# Side-chain substitutions in a nanobody directed at the UPF0250 protein HKO88_09215

The target is the UPF0250 protein HKO88_09215 from a Xanthomonadales bacterium, and the sequence used may represent one domain of it. The binder is a 116-residue nanobody. All structures and outcomes here are computed, and none has been tested experimentally.

Target sequence: MASVNPPKNTQNEQETLFEFPCKFPVKAMGRDEKSLEALVTGIVLRHAELWMDEPVTTIPSSSGTYLSVTVTIEATSKPQLDRIYQDLTDCEQVLIAL

Starting nanobody: EVQLQASGGGLVQAGGSLRLSCAASRSLLSFIRLGWYRQAPGKQRELVASILVFGWTNYPDSVKGRFAISRDNAENTVYLQMNSLKPEDTAVYYCNTEDLGNEDFWGQGTQVTVSS

Folding the sequences together gives this model.
Amino acid sequence: MASVNPPKNTQNEQETLFEFPCKFPVKAMGRDEKSLEALVTGIVLRHAELWMDEPVTTIPSSSGTYLSVTVTIEATSKPQLDRIYQDLTDCEQVLIAL
Amino acid sequence: EVQLQASGGGLVQAGGSLRLSCAASRSLLSFIRLGWYRQAPGKQRELVASILVFGWTNYPDSVKGRFAISRDNAENTVYLQMNSLKPEDTAVYYCNTEDLGNEDFWGQGTQVTVSS
Repeated sequence: MASVNPPKNTQNEQETLFEFPCKFPVKAMGRDEKSLEALVTGIVLRHAELWMDEPVTTIPSSSGTYLSVTVTIEATSKPQLDRIYQDLTDCEQVLIAL
Repeated sequence: EVQLQASGGGLVQAGGSLRLSCAASRSLLSFIRLGWYRQAPGKQRELVASILVFGWTNYPDSVKGRFAISRDNAENTVYLQMNSLKPEDTAVYYCNTEDLGNEDFWGQGTQVTVSS
């Protein structure tokens, strides 16, 4: 079962203690490839703006086999996040989207 | 401060099932991510399931189709349903949450042992 298990609710039906717009650290993990950071960044920024120009960061995963890319965005709606996560899930180089 | 209490581990035969529970001391709706990790002896801790506050779930290939993360917001409890268990699933399992401030909270581990 991939990360494409879509939420069953719209933004207006989703209970949450935070409101849009909000800071949201989108994380994606993939194999240690030179292009991973650029690929993930490109996907995320098709749909969102960086939160306060925070730099994209890339660190090794705890196991060391993978890279973890974090793109911290200004999240404006649930449908926006859904589009981002769907595109990340569709990307072959992205093994896990968090 | 957030307290997470994981339970439900135990000894199970290969092919069996277990359901882990993680009770949180704060509303689950205050977290952007909820997850389960595991660590076997001599290995690094690895993610086995995550669920975003908006419902997106993710699993590594090693457990995909066998494990399912879920939550009960009214009970502030996160679950991990583990089916078709294999000896290689033997590990200490930890629950984890992350809030908007990017602060991680970790529960105590619960041991899962799968015998052949």

The site on the target comprises a helix running from Lys78 to Thr89, strand residues 23–27 and 96–98, and loops around Phe18 and Ser62. Numbering is sequential along each chain and follows no antibody scheme. Each variant is compared with its parent, the best design up to that point. Substitutions are always in the binder.

## Leu29Met, Ser30Gly and Leu52Gln

In CDR1, Leu29 lies against the target's Glu15 and Thr16, and Ser30 grazes Leu17. In CDR2, Leu52 rests on the target's Tyr85 and Leu98. The triple variant is expected to bind on par with the parent, which is retained. Met29 keeps the backbone hydrogen bond to Leu17 and adds packing there, Gly30 brushes Leu17 and Phe18, and Gln52 moves to Phe24. Gains and losses may cancel.

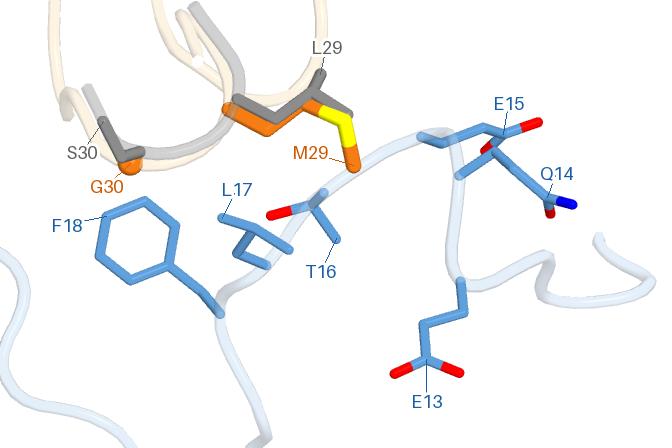
Leu29Met and Ser30Gly beside target residues Glu13 to Phe18, with old side chains gray, new ones orange and target residues blue. Throughout, dashed lines are the polar contacts of just the one model drawn; the discussion ignores those that don't recur across predictions.

## Trp56Tyr

Trp56 in CDR2 covers Asp82, Tyr85 and Gln86 of the target helix and hydrogen-bonds to Asp82. With tyrosine here, predicted affinity falls, and the parent stands. Tyr56 holds on to Asp82 but loses the other two residues, suggesting that the hydrogen bond cannot make up for the smaller ring surface. The binder's Leu29 also loses its backbone bond to the target.

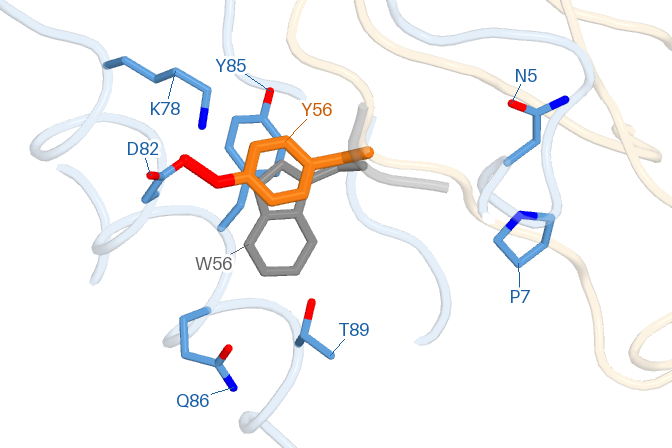
Trp56Tyr with the target's Asp82, Tyr85 and Gln86.

## Thr57Glu

Thr57 in CDR2 has no persistent contact with the target. Replacing it with glutamate does not appreciably alter modelled binding, and the parent is kept. Glu57 likewise finds no partner, which probably explains why the added charge is tolerated.

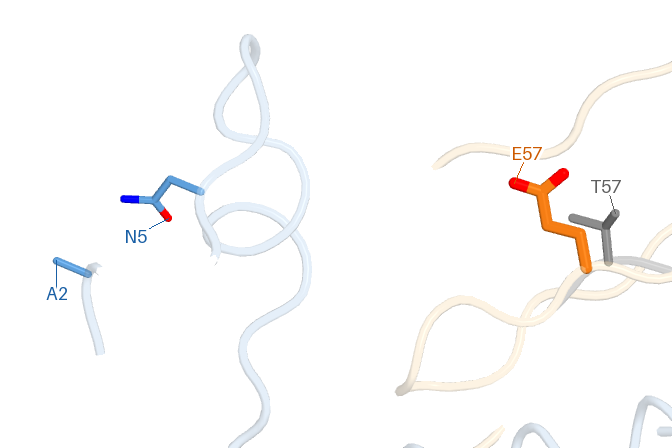
Thr57Glu with the target's Ala2 and Asn5.

## Val53Ile

Val53 in CDR2 sits against the target's Phe18 and forms a hydrogen bond from its backbone to Gln14. Isoleucine gives a predicted affinity that is essentially conserved, so the parent remains. Ile53 only skims target residues 14–16, while the binder's Leu29 gains contact with Leu17. The loop appears to accommodate the extra carbon without benefit.

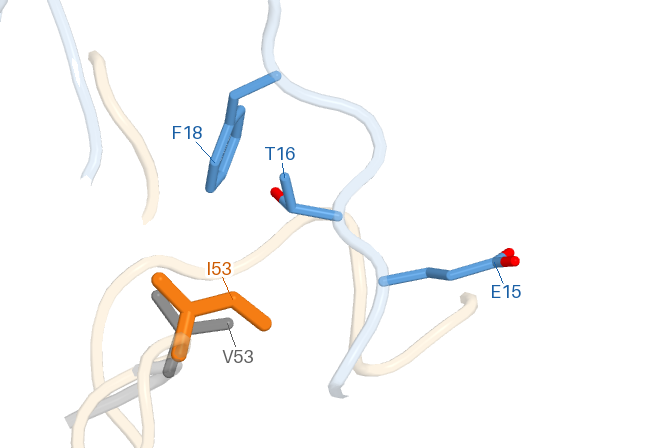
Val53Ile with the target's Glu15, Thr16 and Phe18.

## Asn58Ser, Leu100Ala and Asn102Thr

Asn58 in CDR2 contacts the target's Ile96 and hydrogen-bonds to the backbone of Ala97. In CDR3, Leu100 leans on the target's Phe18, and Asn102 just reaches Pro25. A large affinity gain is predicted for this combination, which becomes the parent.

Ser58 preserves both interactions with a shorter side chain. Ala100 gives up Phe18 and lightly touches Lys23, Thr102 settles onto Pro25, and the binder's framework Leu47 gains contact with the target's Leu98. More compact side chains may fit the strands better, but no single substitution can be credited.

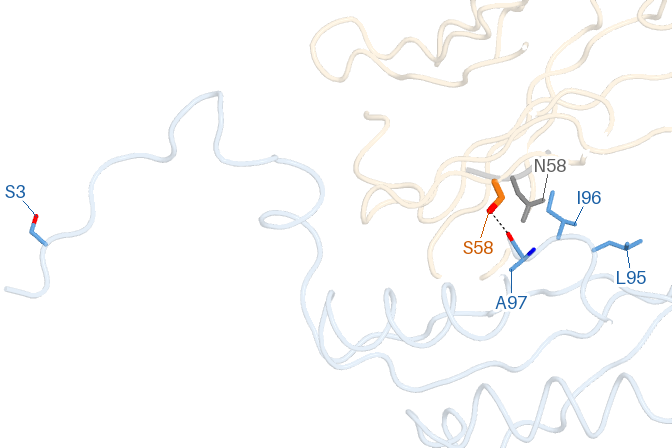
Asn58Ser with the target's Leu95, Ile96 and Ala97.

## Phe54Asn

Phe54 in CDR2 nestles among the target's Phe24, Lys78 and Leu81. The asparagine variant is expected to bind far more weakly, and it is discarded. No reliable binding mode emerges, so its contacts cannot be described. A small polar amide is probably a poor replacement for a ring in this largely hydrophobic pocket.

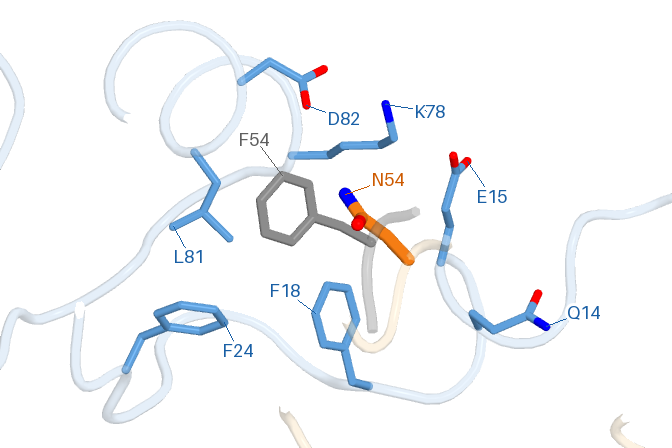
Phe54Asn, with the variant laid onto the parent's pose, among the target's Phe24, Lys78 and Leu81.

## Glu103Lys

Glu103 in CDR3 makes no lasting contact with the target. When its charge is reversed, computed affinity rises, and the variant becomes the parent. Lys103 is equally detached, although the binder's Leu52 gains packing against the target's Leu98. The local contacts do not explain the gain, which could reflect long-range electrostatics or loop conformation.

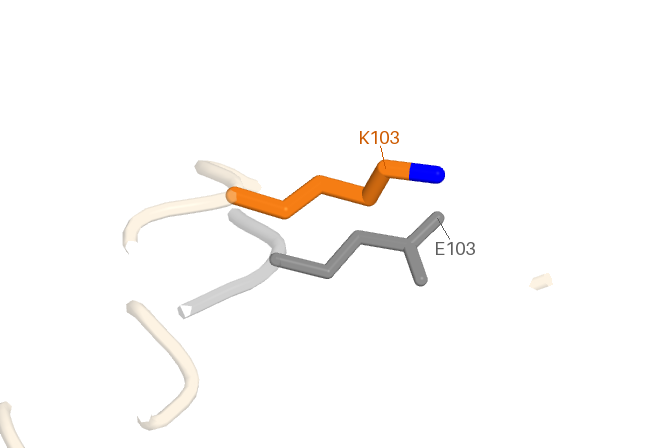
Glu103Lys, with no target residue close enough to be drawn.

## Ala100Glu

Ala100 lightly touches the target's Lys23 and Pro25. Glutamate here reduces predicted binding and is not adopted. Despite the nearby lysine, Glu100 forms no stable contact, and the binder's Leu47 loses the target's Leu98. The carboxylate may be badly placed to pair with Lys23.

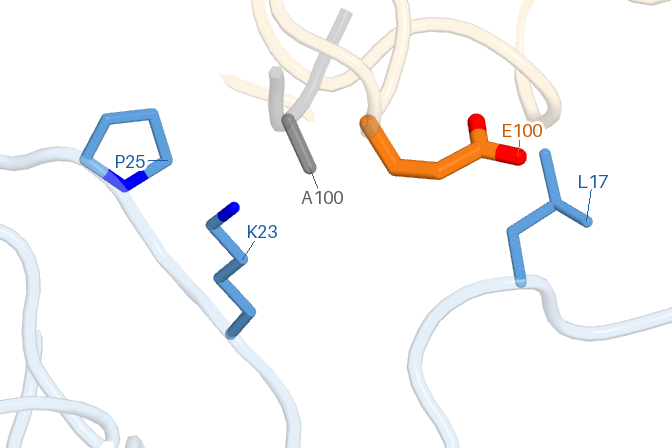
Ala100Glu with the target's Leu17, Lys23 and Pro25.

## Trp56Val

In the current parent, Trp56 lies across the target's Tyr85 and Gln86. Introducing valine gives a modelled affinity that is severely compromised, so tryptophan stays. Val56 reaches only Tyr85, and the binder's Ile32 and Leu52 lose the target's Phe24 and Leu98, respectively. As with tyrosine, reduced coverage of the helix is the likely cause.

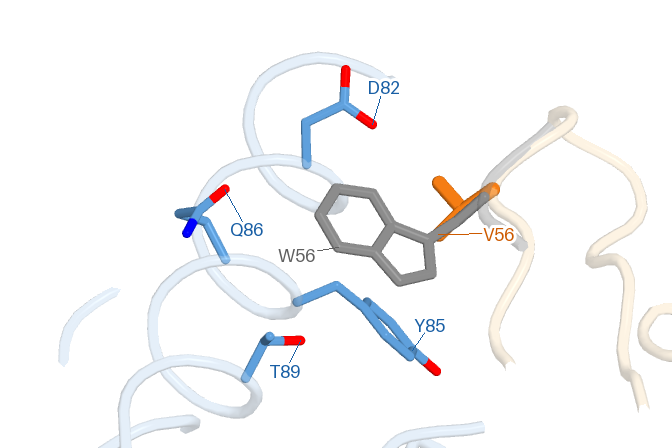
Trp56Val with the target's Asp82, Tyr85, Gln86 and Thr89.

## Glu98Ala

Glu98 in CDR3 forms a salt bridge with the target's Lys27. The prediction for alanine is a loss of affinity, and the parent is retained. Ala98 no longer engages the target, and no other contact changes, which points to the ion pair. That pairing may also offset repulsion between Lys27 and the binder's nearby Arg33.

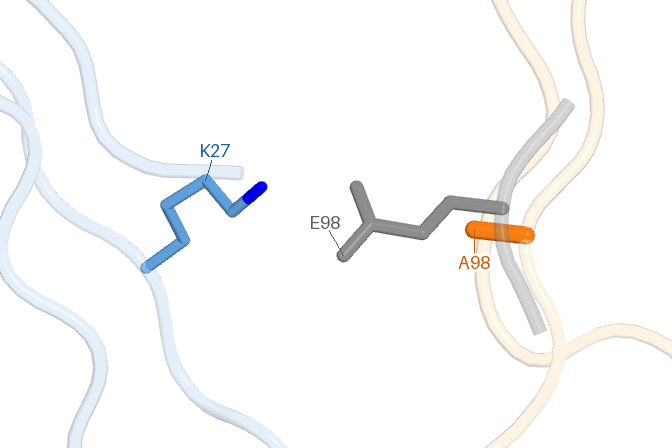
Glu98Ala with the target's Lys27.

## Leu52Tyr, Tyr59Phe and Thr102Val

Leu52 rests on the target's Tyr85 and Leu98, Tyr59 in CDR2 grazes Ile96, and Thr102 lies on Pro25. This variant is expected to bind much more weakly than the parent and is set aside. Its position on the target is uncertain. Tyr52 may crowd the space between helix and strand, but the two hydroxyl groups removed at 59 and 102 could also matter.

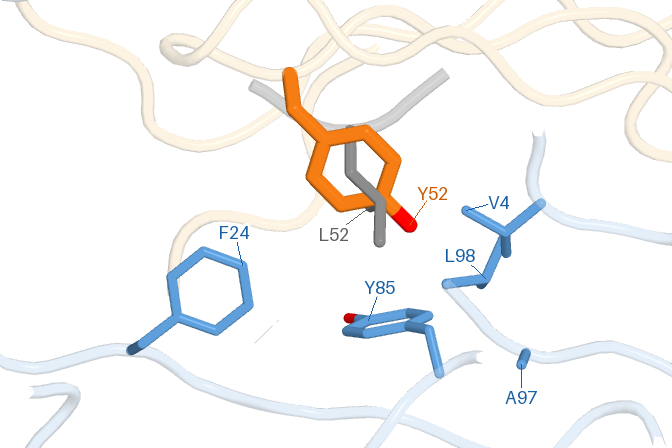
Leu52Tyr with the target's Phe24, Tyr85, Ala97 and Leu98.

## Asp99Phe

Asp99 in CDR3 makes only marginal contact with the target's Pro25. With phenylalanine, predicted affinity falls sharply, and the parent stands. Phe99 finds no partner, the binder's Thr102 leaves Pro25, and its Phe54 loses the target's Asp82 and Tyr85. These indirect effects suggest that aspartate supports the shape of CDR3.

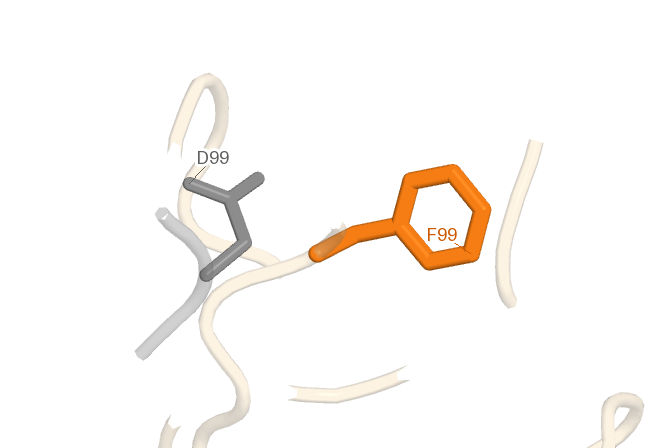
Asp99Phe, with no target residue close enough to be drawn.

## Trp56His

Trp56 spans the target's Tyr85 and Gln86. Histidine reduces computed binding and is not carried forward. His56 keeps Tyr85 and hydrogen-bonds to the backbone of Ala97, but Gln86 is lost, as are the contacts of the binder's Phe54 with Asp82 and Tyr85. Tyrosine, valine and histidine all cover less helix, so the broad indole seems to matter more than hydrogen bonding.

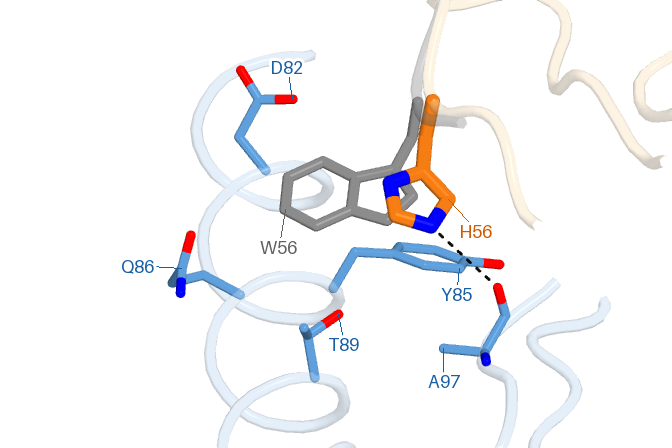
Trp56His with the target's Tyr85, Gln86 and Ala97.

## Tyr59Trp

Tyr59 just brushes the target's Ile96. Enlarging it to tryptophan lowers the expected affinity, so the parent is kept. Trp59 meets Ser3 and Asn5 near the target's N-terminus, while the binder's Ser58 loses its packing against Ile96. Contact with a possibly flexible tail may be a poor exchange for contact with a strand.

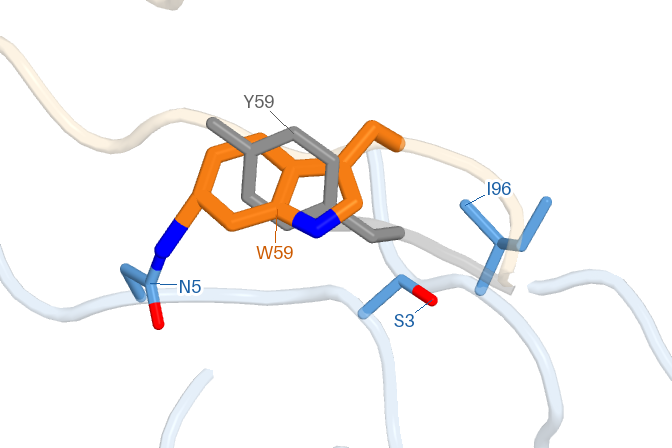
Tyr59Trp with the target's Ser3, Asn5 and Ile96.

## Phe54Leu, Tyr59Arg and Thr102Phe

Phe54 is now surrounded by the target's Phe18, Phe24, Lys78, Leu81, Asp82 and Tyr85. Tyr59 skims Ile96, and Thr102 rests on Pro25. A large loss of affinity is predicted, and the variant is dropped. It cannot be placed on the target with confidence. Removing the ring at 54 is a plausible cause, consistent with Phe54Asn, but the new charge at 59 and bulk at 102 may contribute.

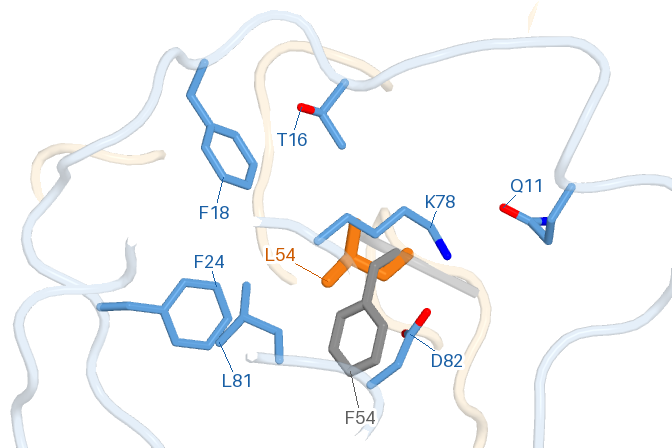
Phe54Leu with the target's Phe18, Phe24, Lys78, Leu81 and Asp82.

## Gly101Asp

Gly101 in CDR3 lies at the edge of contact with the target's Lys23. The aspartate variant is predicted to bind more strongly, and it becomes the parent. Asp101 forms a salt bridge with Lys23, and the binder's Ser30 gains contact with the target's Glu15. Since glutamate at 100 makes no such bridge, the benefit probably depends on precise placement of the charge.

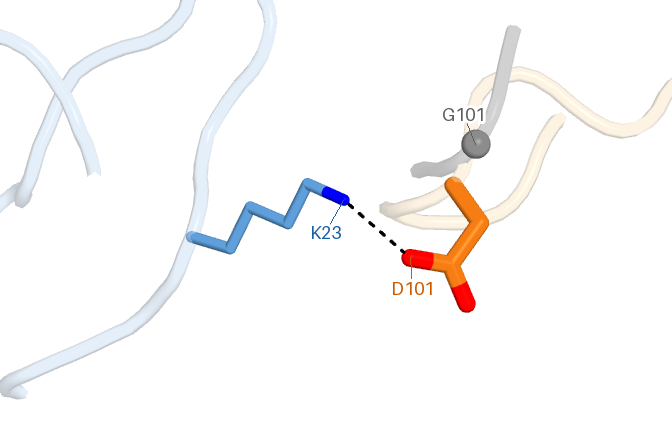
Gly101Asp with the target's Lys23.

## Asp99Pro

Asp99 only grazes the target's Pro25. With proline in its place, modelled affinity falls, and the parent remains. Pro99 has no persistent partner, the Asp101 bridge to the target's Lys23 breaks, and the binder's Leu29 loses a backbone hydrogen bond to Phe18. Proline and phenylalanine both disturb neighboring contacts, supporting a structural role for the aspartate.

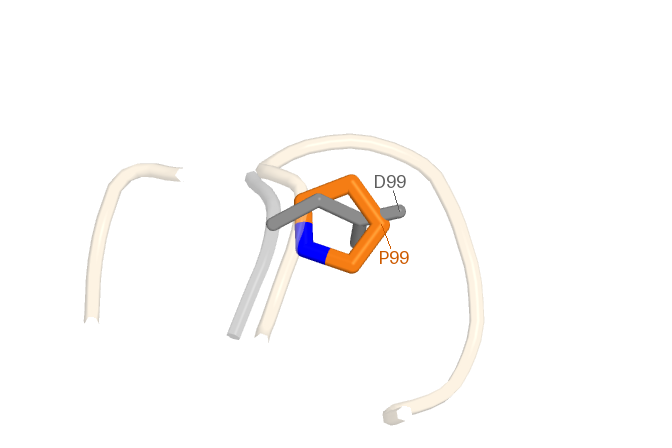
Asp99Pro, with no target residue close enough to be drawn.

## Ser27Gly, Val53Leu and Tyr59Gly

Ser27 in CDR1 brushes the target's Glu15 and Leu17, Val53 sits against Phe18, and Tyr59 skims Ile96. Together these substitutions reduce predicted binding, and they are not adopted. Leu53 keeps Phe18, but neither glycine engages the target, and the binder's Leu29 loses its backbone bond to Phe18. The glycines may loosen the loops, although the three effects cannot be separated.

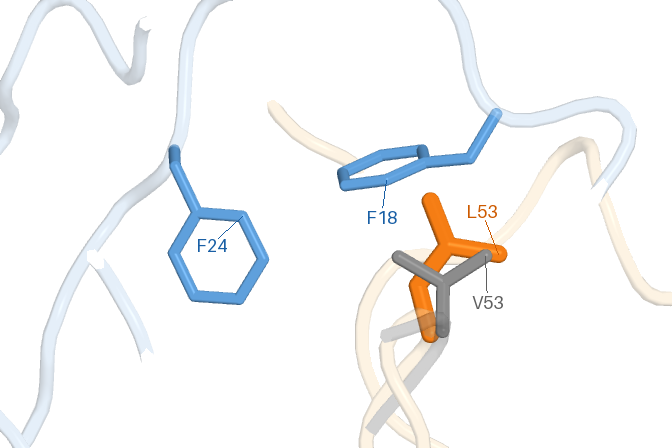
Val53Leu with the target's Phe18 and Phe24.

## The resulting design and the requirements of the site

The best design overall carries Asn58Ser, Leu100Ala, Gly101Asp, Asn102Thr and Glu103Lys. It is predicted to bind far better than the starting nanobody, and its interface is modelled with confidence.

Final nanobody: EVQLQASGGGLVQAGGSLRLSCAASRSLLSFIRLGWYRQAPGKQRELVASILVFGWTSYPDSVKGRFAISRDNAENTVYLQMNSLKPEDTAVYYCNTEDADTKDFWGQGTQVTVSS

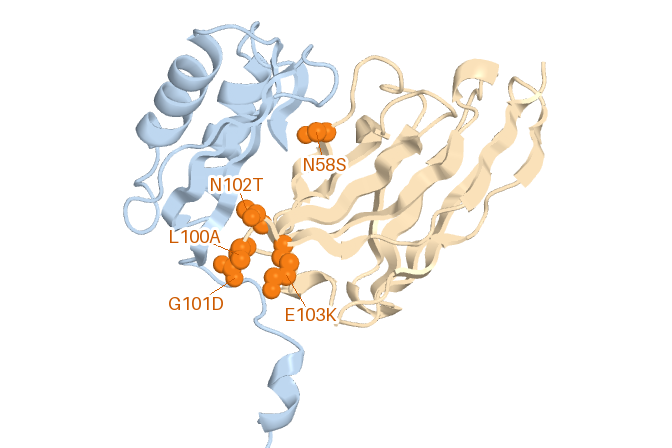
The whole final complex, with the target pale blue, the binder pale orange and side chains that differ from the start as orange spheres.

The predictions favor two large aromatic residues in CDR2: Phe54 in the pocket between the target's Phe24 and helix, and Trp56 across Tyr85 and Gln86. Around them, the binder's Ile32, Leu47, Leu52 and Val53 supply aliphatic packing, while Arg33 and Ser58 hydrogen-bond to the target's strand backbone. Of these, Ile32, Arg33 and Leu47 are never varied, so their importance is inferred from contacts alone.

In CDR3, the predictions favor acids at 98 and 101, paired with the target's Lys27 and Lys23. They also favor retaining Asp99 and placing lysine at 103, although neither engages the target closely. The compact Ser58, Ala100 and Thr102 are supported as a group. The changes to avoid are smaller side chains at 54 or 56, removal of the acid at 98, phenylalanine or proline at 99, tryptophan at 59 and glutamate at 100.